# Fitting a minibinder to a polymerase nucleotidyl transferase domain

Let's begin with a tyrosine. It sits on a helix of our target, a polymerase nucleotidyl transferase domain-containing protein from Betaproteobacteria, and offers a broad aromatic ring among leucines and valines. Every structure and binding outcome here is computed, and nothing has been measured.

Our target: MGTLDTLHSKRKEILDTAARHGARNVRVFGSVARGSDTDESDIDLLVEFEPDRSLYDLVGLQLDIESLLGRRADVVTEGSLSTYLRERVLAEAFPL

Our starting minibinder, of 90 residues: MKSDLERAKSLSEREIEALIKKAGKILIQKHGYTEEQIKAIPNYYKKLYERDEKEFEEEMEEVENNPNLSKELRKFMLGIMVYLLEYKKR

Folding the sequences together gives this model.
């Protein structure tokens, strides 16, 4: 089963986990979004947090996603990216 | 609402290691720090902790209350100091 298929099969669990941490609008980017991923690729997720959430919530979400998927994950927000990276990430990201 | 110091002290060892790593990455990618600068900060606090525990505790309070630190830098520094205090005692 490919990485994107795995993400879709666990979509509800991923979104529920994000909601528990105050995160919404979960999108996939990076090698998985481009279709160039391998089984060793990180799972790159872009999320939006409710107000008054912080890096503490992002780290908690990332760790829970890694536990859920059994793979390394990289959770980011628009505000955590440089201007250059933000543009590239937003151009390729798509909803889970 | 909990302060950054209180939040950091409530984290497990795994969580605080993840916080330190993520904050350091953001400092490099967004705030212009070099890897050498990011590696030097833990070494500084390790030496301070070993040399003078009261000065270390005063530094934690000073970092917590410093309005000139970015959110990421404050969390990175406090994360390291809490990690040393709670999980890497010497």
């Amino acid at each position: 089963m490919g990485t994107l298929d795995t993400l879709h099969s666990k979509r509800k669990e991923i979104l529920d986990t994000a909601a528990r941490h105050g995160a919404r609008n979960v999108r996939v980017f990076g090698s998985v979004a481009r279709g160039s991923d391998t089984d060793e690729s990180d799972i790159d997720l872009l999320v939006e947090f409710e107000p008054d959430r912080s890096l503490y919530d992002l780290v908690g979400l990332q760790l829970d996603i890694e536990s859920l998927l059994g793979r390394r994950a990289d959770v980011v927000t628009e505000g955590s990216l440089s201007t250059y990276l933000r543009e590239r990430v937003l151009a390729e990201a798509f909803p889970l | 609402m909990k302060s950054d110091l209180e939040r950091a002290k409530s984290l497990s060892e795994r969580e605080i290691e993840a916080l330190i790593k993520k904050a350091g990455k953001i400092l490099i990618q967004k705030h212009g720090y070099t890897e050498e600068q990011i590696k030097a900060i833990p070494n500084y606090y390790k030496k301070l902790y070993e040399r003078d525990e009261k000065e270390f505790e005063e530094e934690m309070e000073e970092v917590e209350n410093n309005p000139n630190l970015s959110k990421e830098l404050r969390k990175f520094m406090l994360g390291i100091m809490v990690y040393l205090l709670e999980y890497k005692k010497r």

That tyrosine is target Y56, and binder D4, R7, L11, L19 and K75 gather around it. The binder's second helix runs past target V59 and L63 and presents K22 and K25 to target D74. We compare each variant with the reference, the best design so far.

## K9L and K75Y

Binder K9, in helix 1, has no steady target contact, while K75, in helix 5, lies against target L55 and Y56. Predicted affinity rises, and this variant becomes the reference.

Y75 keeps both partners, and binder K22 and I26 now reach target L55, although D4 loses one hydrogen bond to Y56. A ring may suit this nonpolar patch better than a charged lysine, but we cannot separate the two substitutions.

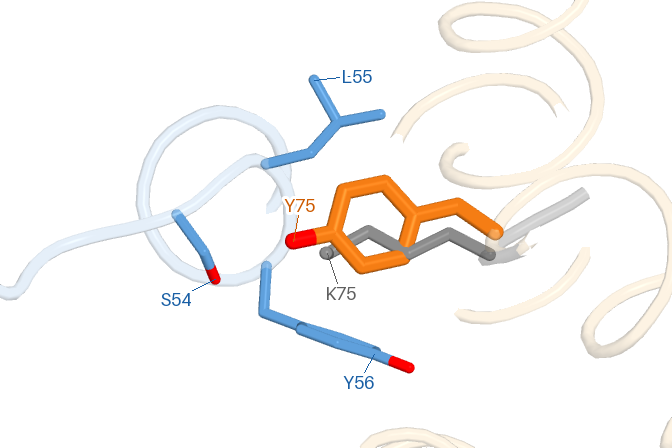
K75Y beside target S54, L55 and Y56, with the old side chain gray, the new one orange and target residues blue. Only one of the repeated predictions is pictured each time, with dashes for its possible hydrogen bonds; some don't hold up in repeat predictions, and the text doesn't count them.

## F56L

The binder's own F56, in helix 4, makes no lasting contact with the target. Leucine here is computed to be favorable, so we carry it forward. It makes no contact either; perhaps it fits better within the binder.

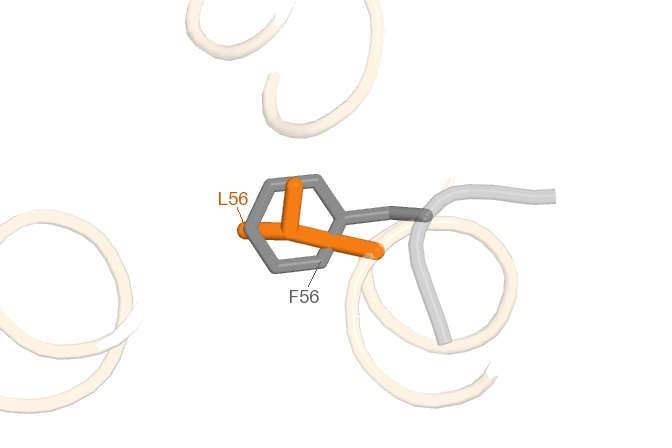
The binder's F56L substitution.

## D4E and Y75L

Binder D4 has a backbone hydrogen bond to target Y56, and Y75 rests on target L55 and Y56. Predicted affinity falls, and the reference stands.

Both new residues keep those contacts, and binder R14 even gains a salt bridge to target E66. Leucine may cover the patch less fully than tyrosine, though D4E could also be responsible.

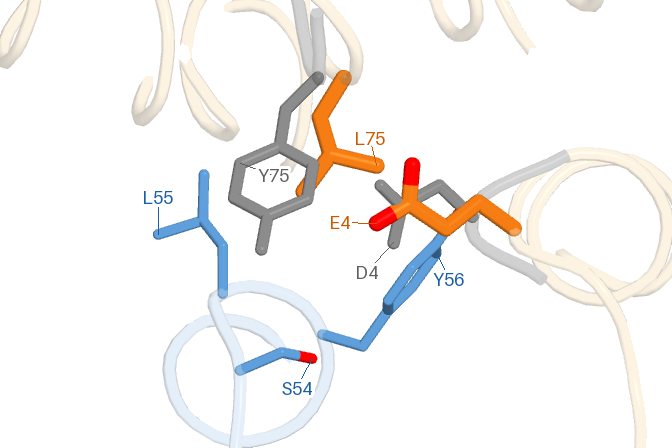
Y75L and D4E with target S54, L55 and Y56.

## K22V

Binder K22, in helix 2, lies along target L55, L58 and V59, hydrogen-bonds to Q62 and the V75 backbone, and forms a salt bridge with D74. With valine, predicted affinity is far lower, so the lysine stays.

V22 touches only L55 and V59. Lysine apparently does two jobs: its carbon chain covers nonpolar surface while its charged tip reaches polar partners. Valine is short and has no such tip.

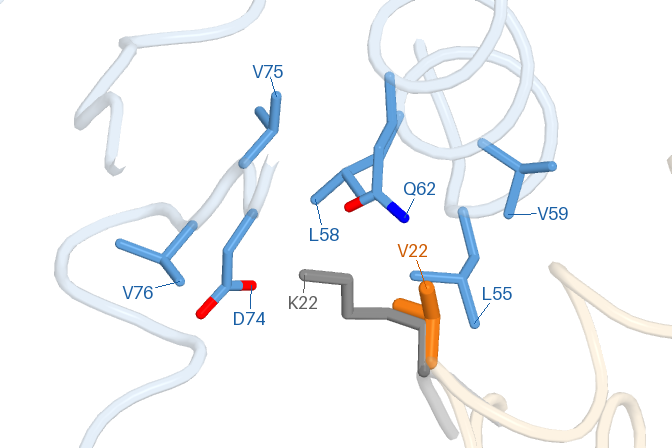
K22V among target L55, L58, V59, Q62, D74, V75 and V76.

## E53I and L85Y

Binder E53 in helix 4 and L85 in helix 5 have no steady target partners. The predicted effect is positive, and we keep both substitutions.

Neither new side chain engages the target. Binder K21 no longer sits close to target R72, however, which may ease a repulsion between positive charges.

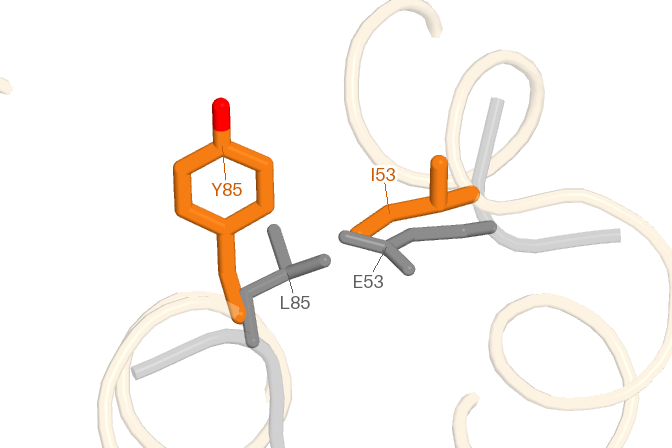
The binder's E53I and L85Y substitutions.

## L11Q and A18V

Binder L11, in a loop, leans on target Y56, and A18, in helix 2, nestles against target V59 and L63. This variant is much less likely to bind, by the model, and we set it aside.

It has no reliable placement on the target. Glutamine may be too polar for the ring, or branched valine too bulky for alanine's space.

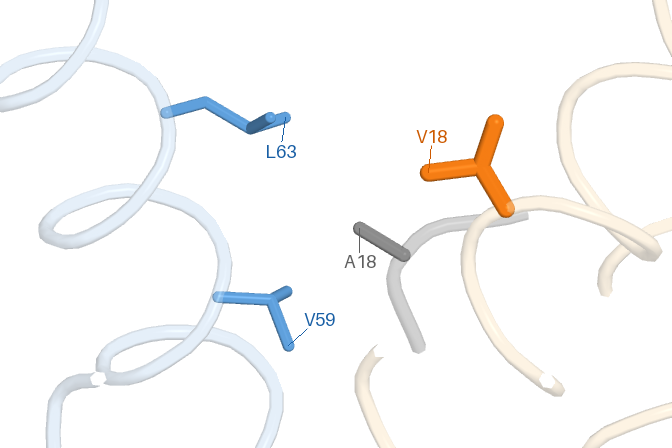
A18V laid onto the earlier design's pose, with target V59 and L63.

## K21F and E72D

Neither binder K21, in helix 2, nor E72, in helix 5, holds a steady target contact. Predicted affinity is higher, giving us a new reference.

The new residues make no such contacts either, but binder Q29 now meets target L85, and binder K30 settles against target S80 and L81, clear of the like-charged R86. The end of helix 2 seems to seat better.

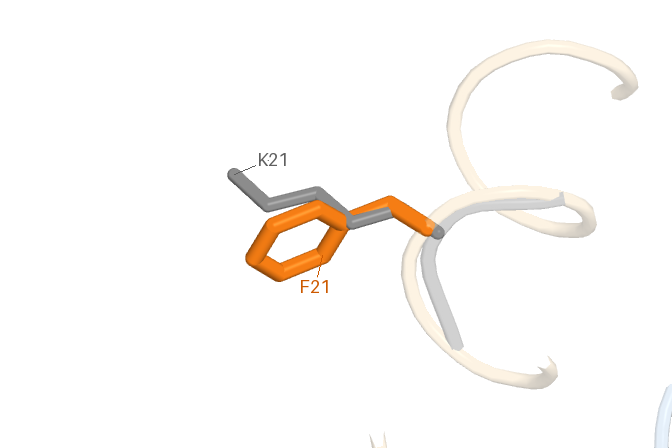
The binder's K21F substitution.

## A18T, K22E and Q29E

All three lie in binder helix 2. A18 touches target V59 and L63, K22 has its network around target D74, and Q29 touches target L85. Predicted affinity falls steeply, and we keep the reference.

No dependable pose emerges. K22E would put a negative charge beside D74, and threonine, like valine, may crowd position 18, but no single cause is isolated.

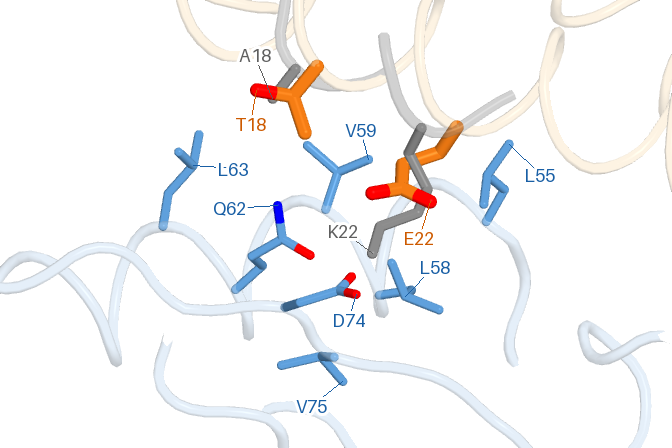
K22E and A18T with target L55, L58, V59, Q62, L63, D74 and V75.

## K39E and E55L

Binder K39 in helix 3 and E55 in helix 4 lack steady target contacts. The pair is computed to be unfavorable and is dropped. The replacements also lack contacts, so the interface offers no explanation.

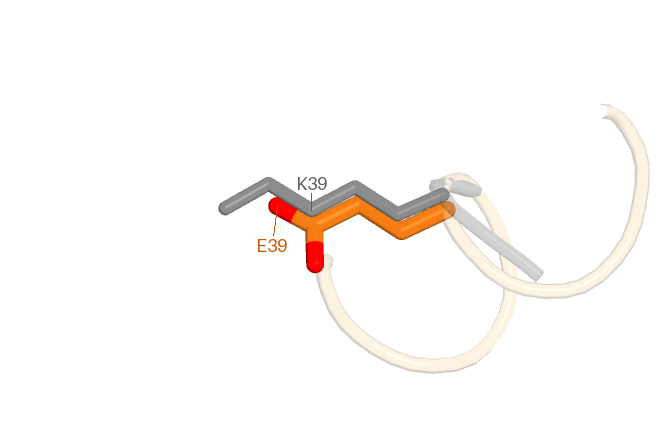
The binder's K39E substitution.

## L78V

Binder L78, in helix 5, only grazes target Y56. Predicted affinity is essentially unchanged, and we retain leucine. Valine grazes the ring too, suggesting that this marginal contact contributes little.

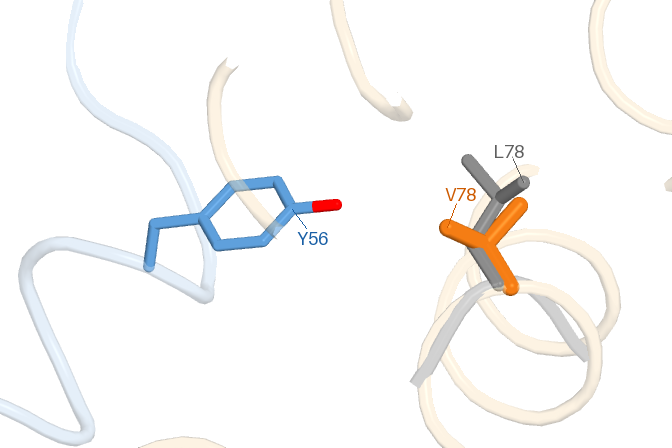
L78V near target Y56.

## R14E and E55L

Binder R14, in helix 2, now just brushes target L63, while binder E55 has no steady partner on the target. The predicted effect is negative, so neither substitution stays.

E14 packs against L63, but may be repelled by nearby target E66. E55L, still without a contact, has now appeared in two variants with lower predicted affinity, so it could also be the cause.

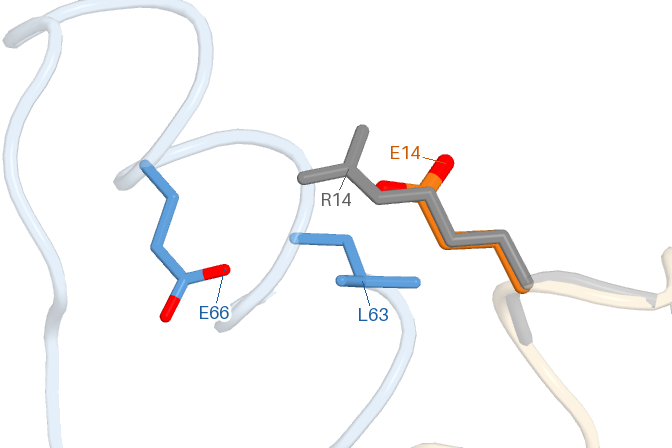
R14E with target L63 and E66.

## A8M

Binder A8, in helix 1, sits against target Y56. The variant is about as likely to bind, by the model, and the reference stands.

Methionine keeps the contact, and binder D4 regains a hydrogen bond to Y56. Meanwhile binder R7 loses its salt bridge to target D57, and I26 loses target L55. Gains and losses may cancel.

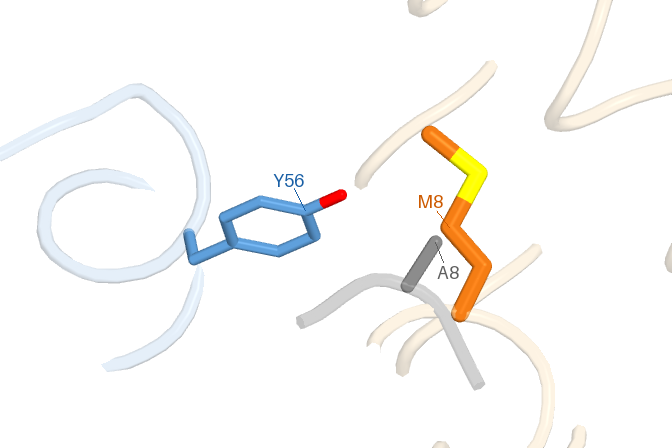
A8M against target Y56.

## I16T, G24A and P42K

Binder I16 and G24 in helix 2, and P42 in helix 3, have no steady target contacts. Predicted affinity rises, and all three substitutions go forward.

They add no contacts. Glycine and proline generally form helices poorly, so replacing them may steady the binder's fold.

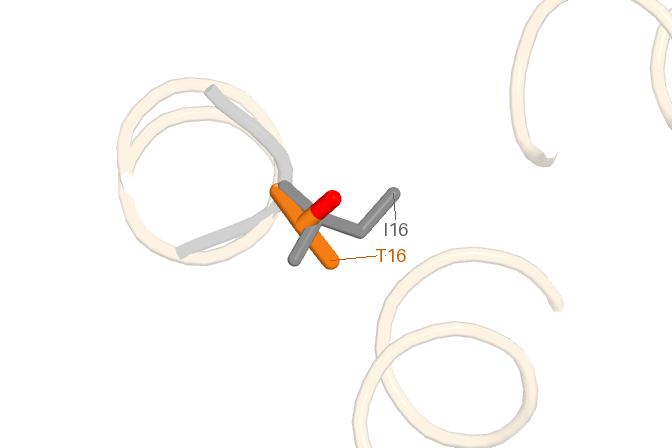
The binder's I16T substitution.

## R7K, E15P and K30F

Binder R7 lies on target Y56 and pairs with D57, and E15 rests on target L63. Binder K30 touches target L81 and hydrogen-bonds to the G79 backbone. The combination is computed to be strongly unfavorable, and we discard it.

The binder's position becomes uncertain. Proline could disrupt helix 2, phenylalanine cannot make lysine's side-chain hydrogen bond, and lysine lacks arginine's flat tip for lying on a ring. Any of these might matter.

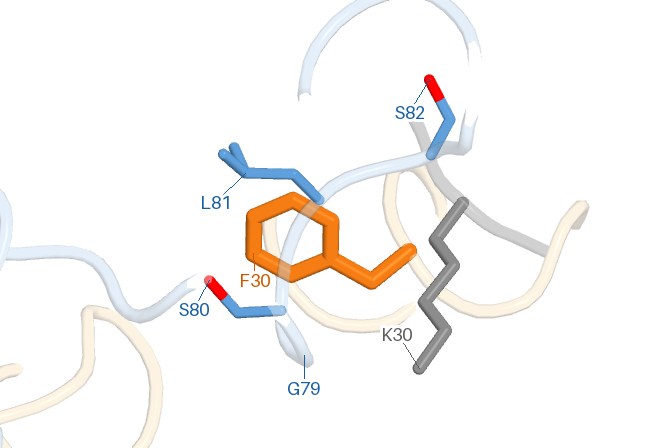
K30F laid onto the earlier design's pose, with target G79, S80, L81 and S82.

## R7Y and K25R

Binder R7 engages target Y56 and D57, and K25, in helix 2, forms a salt bridge with target D74. Predicted affinity is much lower, leaving the reference in place.

The model finds no convincing arrangement. Both replacements of R7 accompany large predicted losses, so arginine's combination of shape and charge may matter, although neither was tested alone.

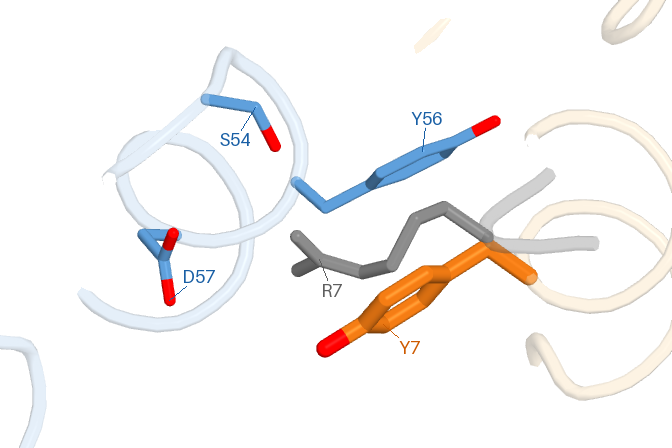
R7Y with target S54, Y56 and D57.

## Y87F

Binder Y87, in helix 5, has no steady target contact. The predicted effect is neutral, and tyrosine stays. Phenylalanine makes no contact either, so the hydroxyl appears dispensable.

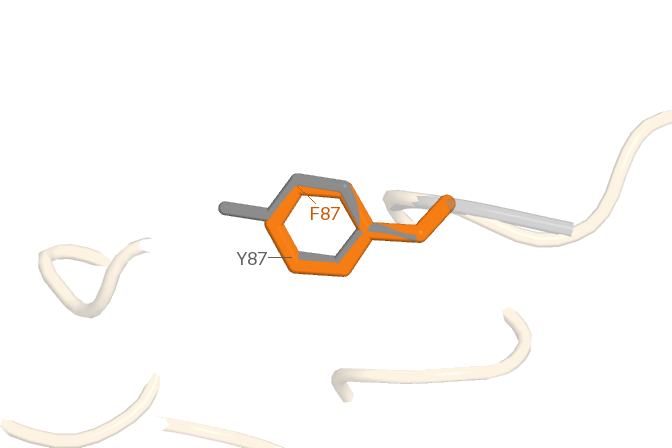
The binder's Y87F substitution.

## What this target wants

Our best design is the reference established with I16T, G24A and P42K. Its predicted affinity is far higher than at the start, and its modelled interface is confident.

Its sequence: MKSDLERALSLSERETEALIFKAAKILIQKHGYTEEQIKAIKNYYKKLYERDIKELEEEMEEVENNPNLSKDLRYFMLGIMVYLYEYKKR

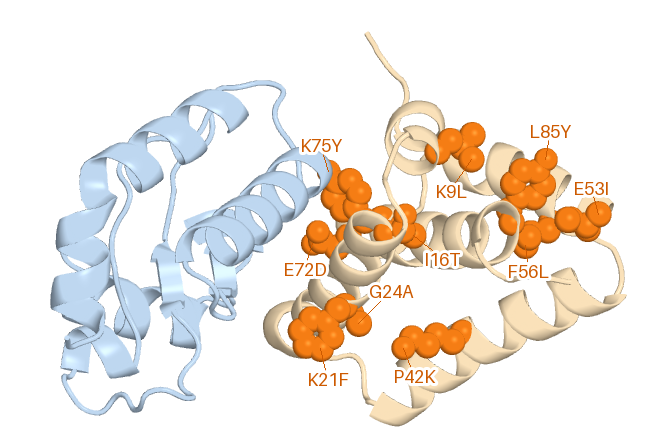
The final complex, with the target pale blue, the binder pale orange and side chains that differ from the start as orange spheres.

The predictions favor close packing over target L55, Y56, V59 and L63. Binder L11, L19, I26 and Y75 supply large nonpolar or aromatic side chains, while A18 supplies a small one. Binder position 8 accepts alanine or methionine.

They also favor long, positive side chains at the polar edges. The clearest case is binder K22, which spans target leucines to reach Q62, D74 and the V75 backbone. Binder R7 pairs with target D57, K25 with D74, and K30 with the G79 backbone.

The predictions argue against shortening K22 and, less certainly, against reversing its charge, replacing R7, enlarging A18, making L11 polar or putting proline into helix 2. Finally, of the retained substitutions, only K75Y steadily touches the target, so the predictions also favor attention to the helices behind the interface.